Side-chain swaps in an antibody Fv against a Vagococcus protein

The target is a DUF2187 domain-containing protein from Vagococcus.

Target sequence: MIGVNKDNVELGEKYNCKTSLLEREFSGTIIAKYENTCIVELLSCAFEDSQKALEYNNRFVIGFNDLA

Starting Fv, numbered sequentially along each chain: VH: QVQLLESGGKLVKPGGSLRLSCAASGFSFNFIGMIWIRQAPGKGLEWISYINYNSSQIIYADSLMGRFTISRDNAKNSLYLQMNSLRTEDTAVYYCAREDFEEVGYGAVSIYLGHWGQGTLVTVSS VL: DIVMTQSPLSLPVTPGEPASISCRSSQSLYLIDGYYLLEWYLQKPGQSPQLLIYLASNRFSGVPDRFSGSGSGTDFTLKISRVEAEDAGVYYCMQSLRKPFTFGGGTKVEIK

Predicted starting complex, target first:
């Protein structure tokens, strides 16, 4: 199994994402890519995370190890 | 060298329509949210509309009362504002700006407006 | 919408003296980890606005270190330690925590 890293992630691709800022994983789109992280714009999340996602403006910094 | 260039501002009569354009270069326009901001003569800045990178999220200031439509053409690196039912109160310089962002804290993203166009003047007068 | 209130409305300053501008928000601008989503912009005469400060206290690229931002919660301050003639213009605070982003009413800094 090849891990997710900068070289195999592209802008506009969709991933399941983990963040400590939400209760559950969420689905999002890569909108920026850096050396060890990317910025993901949220597409959908669990109902219990809806308000928190709005408070973070539907955007999260996600390490490549937290993409699936 | 990020560049934003508004165009299309001119004199129009009340009740008229006008389409503004903002040409973008020097960055990956296709993945960046865009904003229109206006400033009436001698007055402050007013955020009026936002569109995210793929047009799936569009927000308007309530003061527009549904008269304006924001859009973008990612193939042309262009942002638009269609303005209908124009009123004298819409007289302003119209700026486009892009969202800039930076990582903060525990995976959150800050947002700021680091790049603005030069503005285009819309005058609504009899 | 988050309401932003600036004071003073006008600020005449002698060159070389300090200036201080206040901005208050109708609700906390806290995002995370001690960071607040509050920006300061300067609009020089005849120009578009330019960013000075973001995250309440971070200077944007190319901004001189005589500009400093501080504050927390709902109360924020922009300070200019030694005002120069080129600092004349209208200063705006803006919150970027919630769309619609909202601006303060502006503070006109005039050099005397």
């Amino acid at each position: 199994m090849i891990g997710v890293n900068k070289d195999n992630v592209e802008l506009g691709e969709k991933y399941n994402c983990k963040t400590s800022l939400l209760e559950r994983e969420f689905s999002g789109t890569i909108i920026a890519k850096y050396e060890n992280t990317c910025i993901v714009e949220l597409l959908s999340c669990a109902f219990e995370d809806s308000q928190k996602a709005l408070e973070y403006n539907n955007r999260f910094v996600i390490g490549f190890n937290d993409l699936a | 060298q990020v560049q934003l260039l508004e165009s299309g501002g001119k004199l129009v009569k009340p009740g008229g329509s006008l389409r503004l354009s903002c040409a973008a270069s020097g960055f990956s326009f296709n993945f960046i949210g865009m904003i229109w901001i206006r400033q009436a003569p001698g007055k402050g800045l007013e955020w009026i509309s936002y569109i995210n990178y793929n047009s799936s999220q569009i927000i308007y200031a309530d003061s527009l009362m549904g008269r304006f439509t924001i859009s973008r053409d990612n193939a042309k690196n262009s942002l638009y504002l269609q303005m209908n039912s124009l009123r004298t109160e819409d007289t302003a310089v119209y700026y486009c700006a892009r969202e800039d962002f930076e990582e903060v804290g525990y995976g959150a993203v800050s947002i700021y407006l680091g790049h603005w166009g030069q503005g285009t003047l819309v005058t609504v007068s009899s | 919408d988050i309401v932003m209130t600036q004071s003073p409305l006008s600020l005449p300053v002698t060159p070389g003296e300090p200036a201080s501008i206040s901005c208050r928000s109708s609700q906390s601008l806290y995002l995370i980890d001690g960071y607040y989503l509050l920006e300061w912009y300067l609009q020089k005469p005849g120009q578009s606005p330019q960013l000075l400060i973001y995250l309440a206290s971070n200077r944007f690229s190319g901004v001189p270190d005589r500009f400093s931002g501080s504050g927390s919660g709902t109360d924020f301050t922009l300070k200019i330690s030694r005002v120069e003639a080129e600092d004349a213009g209208v200063y705006y605070c803006m919150q970027s925590l919630r769309k619609p982003f909202t601006f303060g009413g502006g503070t006109k800094v005039e050099i005397k």

Every structure and binding outcome here is a prediction, with no experimental measurement behind it.

In the first trial, heavy-chain N52H+E103V brings a large loss in predicted affinity. In the parent sequence, the best design so far, heavy-chain N52 hydrogen-bonds to target E41 and heavy-chain E103 rests against target V61. Neither replacement can be placed reliably, so the cause is unclear. Both swaps are dropped.

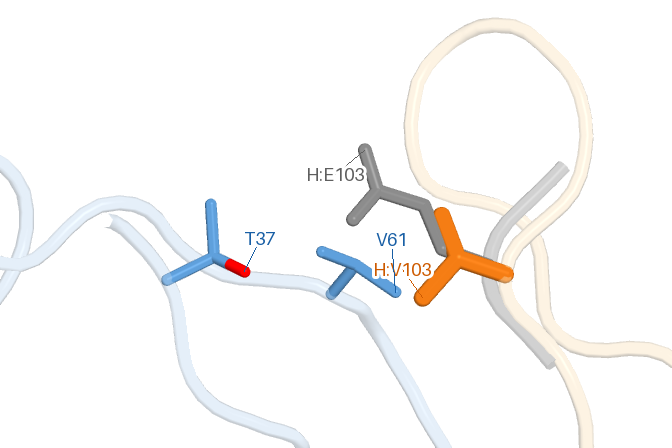
Heavy-chain E103V, with the old side chain in gray, the new one in orange, and target T37 and V61 in blue. Each close-up shows one of several predicted models, with close polar atoms joined by dashes; the text goes by what most predictions agree on, which may be fewer bonds.

The heavy-chain F31N+Y106Q form is predicted to grip the target less tightly. The F31 ring lies against target L11, G12 and I31, while Y106 only grazes target S20 and L21. A small polar amide may suit the first, hydrophobic patch poorly, but the new geometry is uncertain and either swap could be responsible. The parent sequence stays.

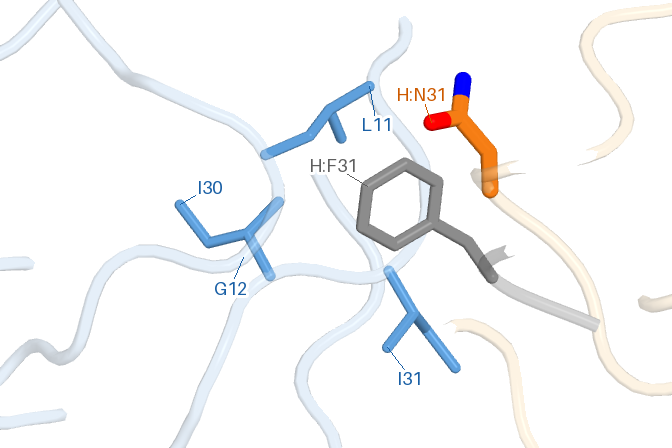
Heavy-chain F31N beside target L11, G12, I30 and I31.

Taken as a pair, heavy-chain Y53F+F101D appears to favor predicted binding. Without the hydroxyl, F53 loses a hydrogen bond to target T29 but still covers T29, I31 and E41. D101 gives up target I31 and A32, keeps I39, and forms a salt bridge with R59. That charge pairing may outweigh the lost contacts, even though positive light-chain K99 now lies near the same arginine. Both swaps enter the parent sequence.

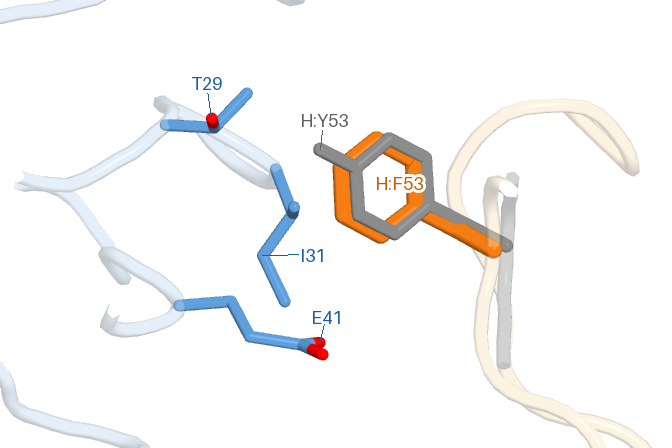
Heavy-chain Y53F beside target T29, I31 and E41.

Heavy-chain Y106H leaves predicted affinity about level. Either ring merely brushes the target loop at T19, S20 and L21. Light-chain K99 loses its hydrogen bond to target N57 at no evident cost. The swap is not kept.

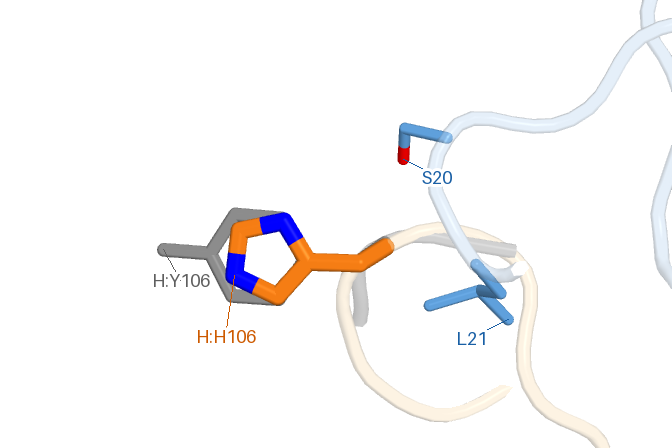
Heavy-chain Y106H near target S20 and L21.

The heavy-chain I32S+D101W form is expected to hold the target more tightly. W101 trades the salt bridge for packing on target I31 as well as I39, and light-chain K99 is no longer close to target R59. Covering two isoleucines with a hydrophobic ring may be worth more than the charge pair. S32, like the isoleucine it replaces, makes no lasting target contact but could act indirectly. Both swaps are carried forward.

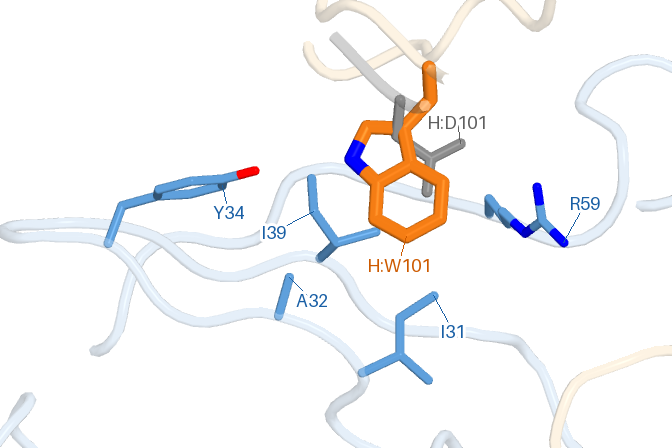
Heavy-chain D101W with target I31, A32, Y34, I39 and R59.

Together, heavy-chain W101L + light-chain L37V appears to strengthen modelled binding. L101 leaves target I31 and fits against I39 and R59, whose long side chain offers a nonpolar stem as well as a charge. Heavy-chain V109 now reaches target I39, and light-chain R98 leans on target E55 and hydrogen-bonds to its backbone, while light-chain K99 loses its bond to target N57. Light-chain position 37 has no steady target contact either way, but either smaller side chain might help the loops settle. Both join the parent sequence.

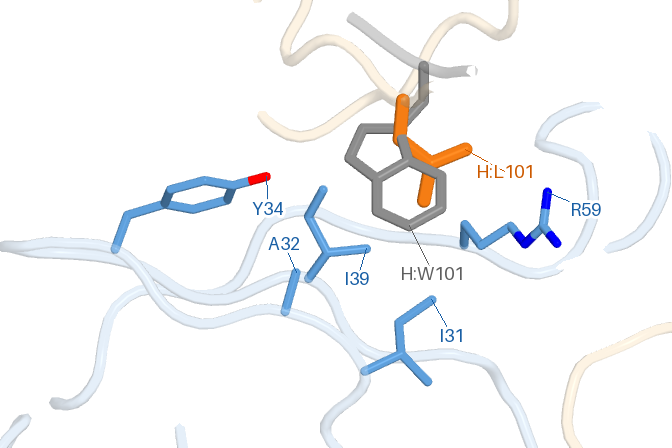
Heavy-chain W101L with target I31, A32, Y34, I39 and R59.

Heavy-chain L101I+I111R gives a large drop in predicted affinity. I101 touches the same residues as leucine. R111 keeps its contact with target N57 and adds a hydrogen bond, but brings a positive charge close to target R59. Meanwhile, light-chain K99 is no longer near that arginine, and light-chain R98 loses its bond to target E55. Repulsion from R111 is a plausible cause, though the altered branching at 101 may also matter. Neither swap is kept.

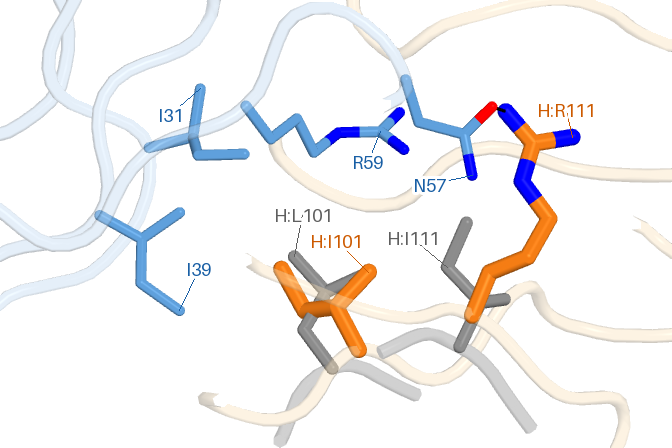
Heavy-chain L101I+I111R with target I31, I39, N57 and R59.

The heavy-chain F53L+L101S form is predicted to grip far less tightly. L53 no longer reaches target E41, and S101 replaces packing on target I39 and R59 with a hydrogen bond to R59. Heavy-chain F31 also loses target I31, and light-chain R98 lets go of target E55. Other heavy-chain residues gain contacts with target E41 and R59, but these seemingly cannot make up for the thinner hydrophobic cover. The parent sequence stands.

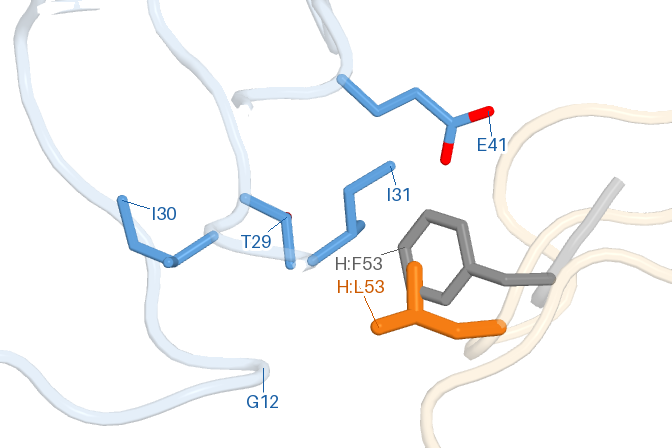
Heavy-chain F53L with target G12, T29, I30, I31 and E41.

Taken together, heavy-chain F53Y+S110A appears neutral for predicted binding. Y53 restores the hydrogen bond to target T29 with the same ring contacts, and position 110 makes no steady contact before or after. The ring therefore seems to matter more than the hydroxyl, perhaps because the new bond only replaces one to water. The pair is set aside.

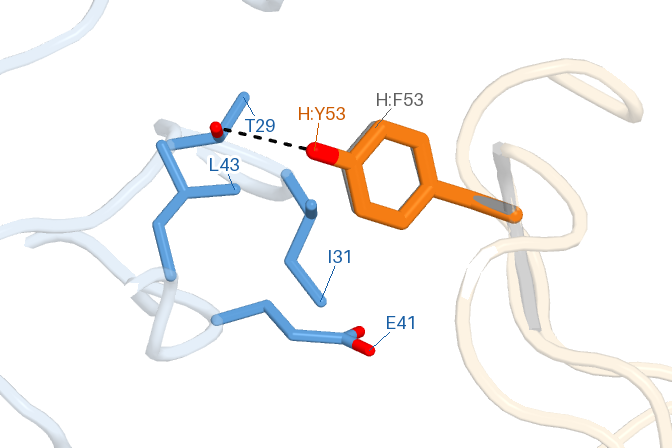
Heavy-chain F53Y beside target T29, I31, E41 and L43.

Heavy-chain E103V+G107Y yields about the same predicted affinity. In the parent sequence, E103 hydrogen-bonds to target T37 and touches V61; valine exchanges that bond for contact with target Y34 and I39. Y107 keeps glycine's backbone hydrogen bond to target V61 and adds packing on L21. The extra contacts bring no clear advantage, and neither swap is retained.

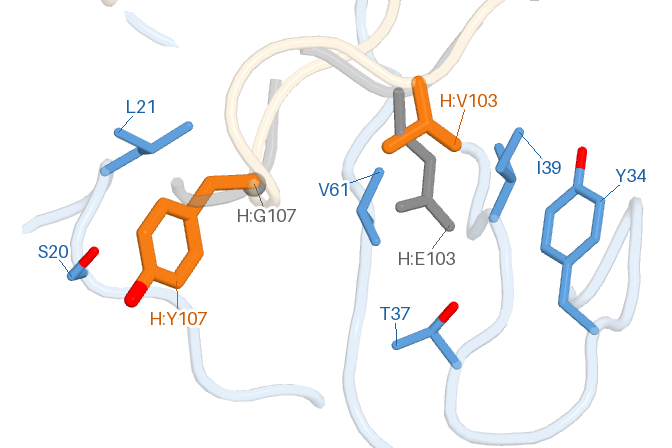
Heavy-chain E103V+G107Y with target S20, L21, Y34, T37, I39 and V61.

The heavy-chain E103L+A108V form is expected to grip about as tightly as the parent sequence. Like valine, L103 loses the bond to target T37 and meets Y34, I39 and V61. V108 stays on target Y56 and extends to L21. Added hydrophobic contact may simply offset the lost polar one. This pair is also left behind.

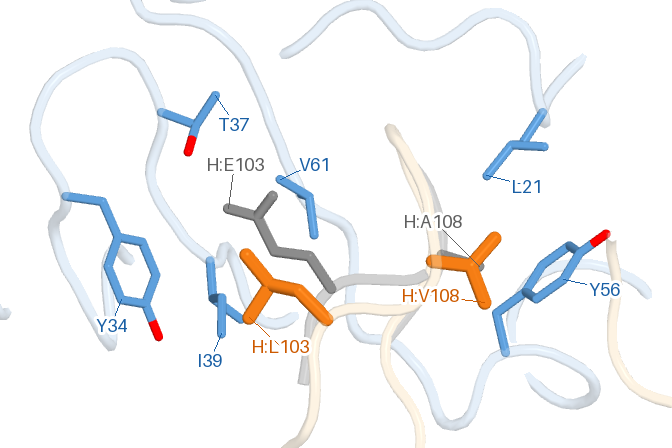
Heavy-chain E103L+A108V with target L21, Y34, T37, I39, Y56 and V61.

Taken on its own, heavy-chain E103P appears to favor predicted binding. Proline gives up the bond to target T37 and nestles against Y34 and V61. Light-chain K99 regains its hydrogen bond to target N57, while light-chain R98 leaves target E55. Valine and leucine also reach target Y34, without a gain in their paired trials, so proline's advantage may come from its ring restraining the backbone of heavy-chain CDR3. The swap enters the parent sequence.

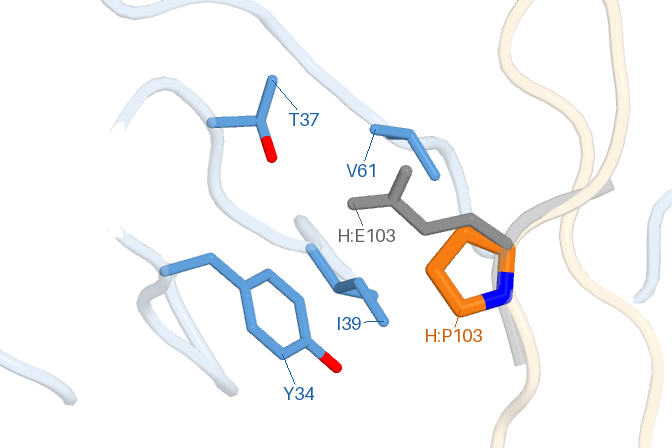
Heavy-chain E103P with target Y34, T37, I39 and V61.

Heavy-chain S28D makes little difference to predicted affinity. Serine and aspartate both just skim target L11, so the new charge has no evident partner. The bond from light-chain K99 to target N57 disappears, and the swap is not adopted.

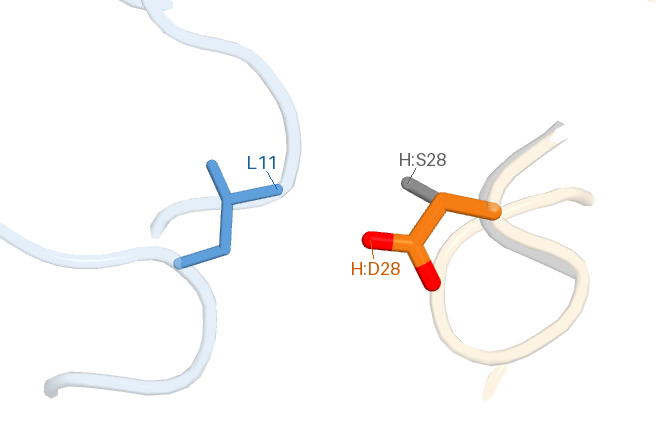
Heavy-chain S28D near target L11.

The heavy-chain Y106G + light-chain K99Y form is modelled as gripping about equally well. G106 still grazes target S20 and L21. Light-chain K99 hydrogen-bonds to target N57 but sits near the like charge of R59, whereas tyrosine lies against N57 and hydrogen-bonds to R59. Light-chain R98 regains target E55, but heavy-chain Y50 loses its bond to target R59, so the changes may cancel. The parent sequence is unchanged.

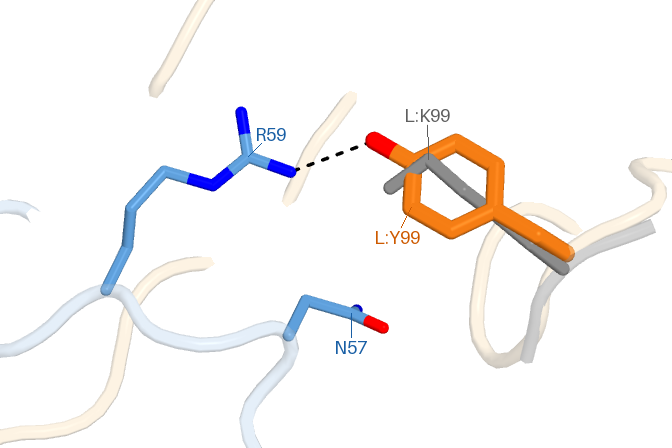
Light-chain K99Y beside target N57 and R59.

By itself, heavy-chain V104L appears neutral for computed binding. Valine has no stable target contact, and the longer leucine only just reaches target V61, which heavy-chain P103 stops touching. The swap is dropped.

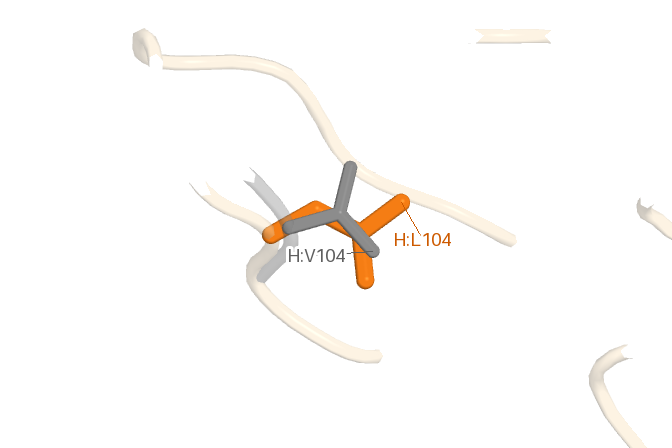
Heavy-chain V104L, with no target residue close enough to draw.

Heavy-chain Y106G+G114A keeps predicted affinity roughly where it is. Removing the ring at 106 costs only a glancing touch on target T19, and neither residue at 114 steadily engages the target. Heavy-chain P103 picks up target I39 without apparent benefit. Neither swap is carried forward.

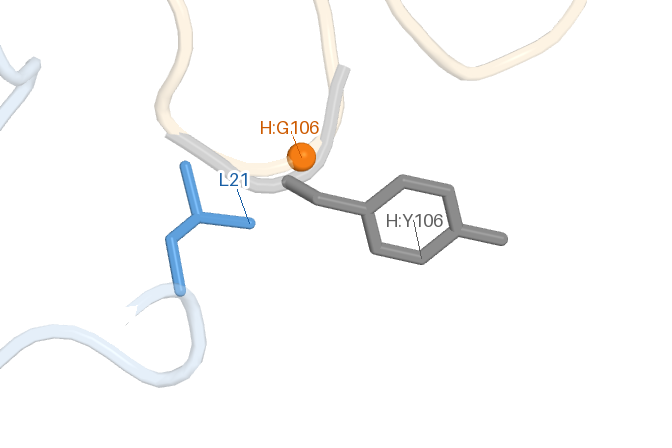
Heavy-chain Y106G near target L21.

The light-chain K99Y form is predicted to hold the target about as tightly. Tyrosine again replaces lysine's hydrogen bond to target N57 with packing, and bonds to target R59. Removing the like charge brings no net gain, which suggests that this repulsion is mild or is balanced by the lost bond. Lysine stays.

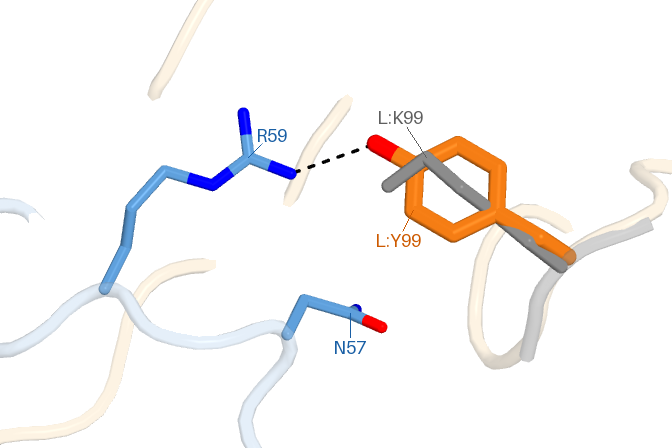
Light-chain K99Y with target N57 and R59.

The best design overall carries heavy-chain I32S+Y53F+F101L+E103P and light-chain L37V. It is predicted to bind far better than the starting Fv, with a confidently modelled interface.

Final sequence: VH: QVQLLESGGKLVKPGGSLRLSCAASGFSFNFSGMIWIRQAPGKGLEWISYINFNSSQIIYADSLMGRFTISRDNAKNSLYLQMNSLRTEDTAVYYCAREDLEPVGYGAVSIYLGHWGQGTLVTVSS VL: DIVMTQSPLSLPVTPGEPASISCRSSQSLYLIDGYYVLEWYLQKPGQSPQLLIYLASNRFSGVPDRFSGSGSGTDFTLKISRVEAEDAGVYYCMQSLRKPFTFGGGTKVEIK

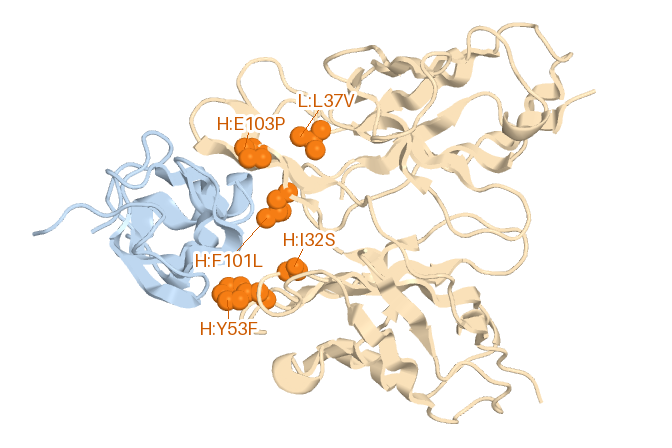
The final complex, with the target in pale blue, the binder in pale orange, and side chains that differ from the start as orange spheres.

Against this target, the predictions favor hydrophobic cover over the strand residues I31, I39 and V61. On the heavy chain, that means aromatic rings at 31 and 53, with phenylalanine or tyrosine serving at 53, along with leucine at 101, valine at 109 and proline at 103. Only the proline's benefit is isolated by a single swap.

Around this packing, the favored design keeps its polar links. Heavy-chain E99 and Y50 engage target R59, heavy-chain N52 bonds to target E41, the backbone of heavy-chain G107 pairs with target V61, and light-chain L97 and K99 bond to target N57. Heavy-chain A108 and light-chain L31 cover target Y56, and heavy-chain I111 gives target N57 an uncharged neighbor.

On the evidence of paired swaps, the predictions argue against arginine at heavy-chain 111 beside target R59, against losing the ring at heavy-chain 31, against shrinking heavy-chain 53 and 101 together, and against heavy-chain N52H+E103V. They are largely indifferent to the single swaps tried at heavy-chain 28, 104 and 106 and light-chain 99.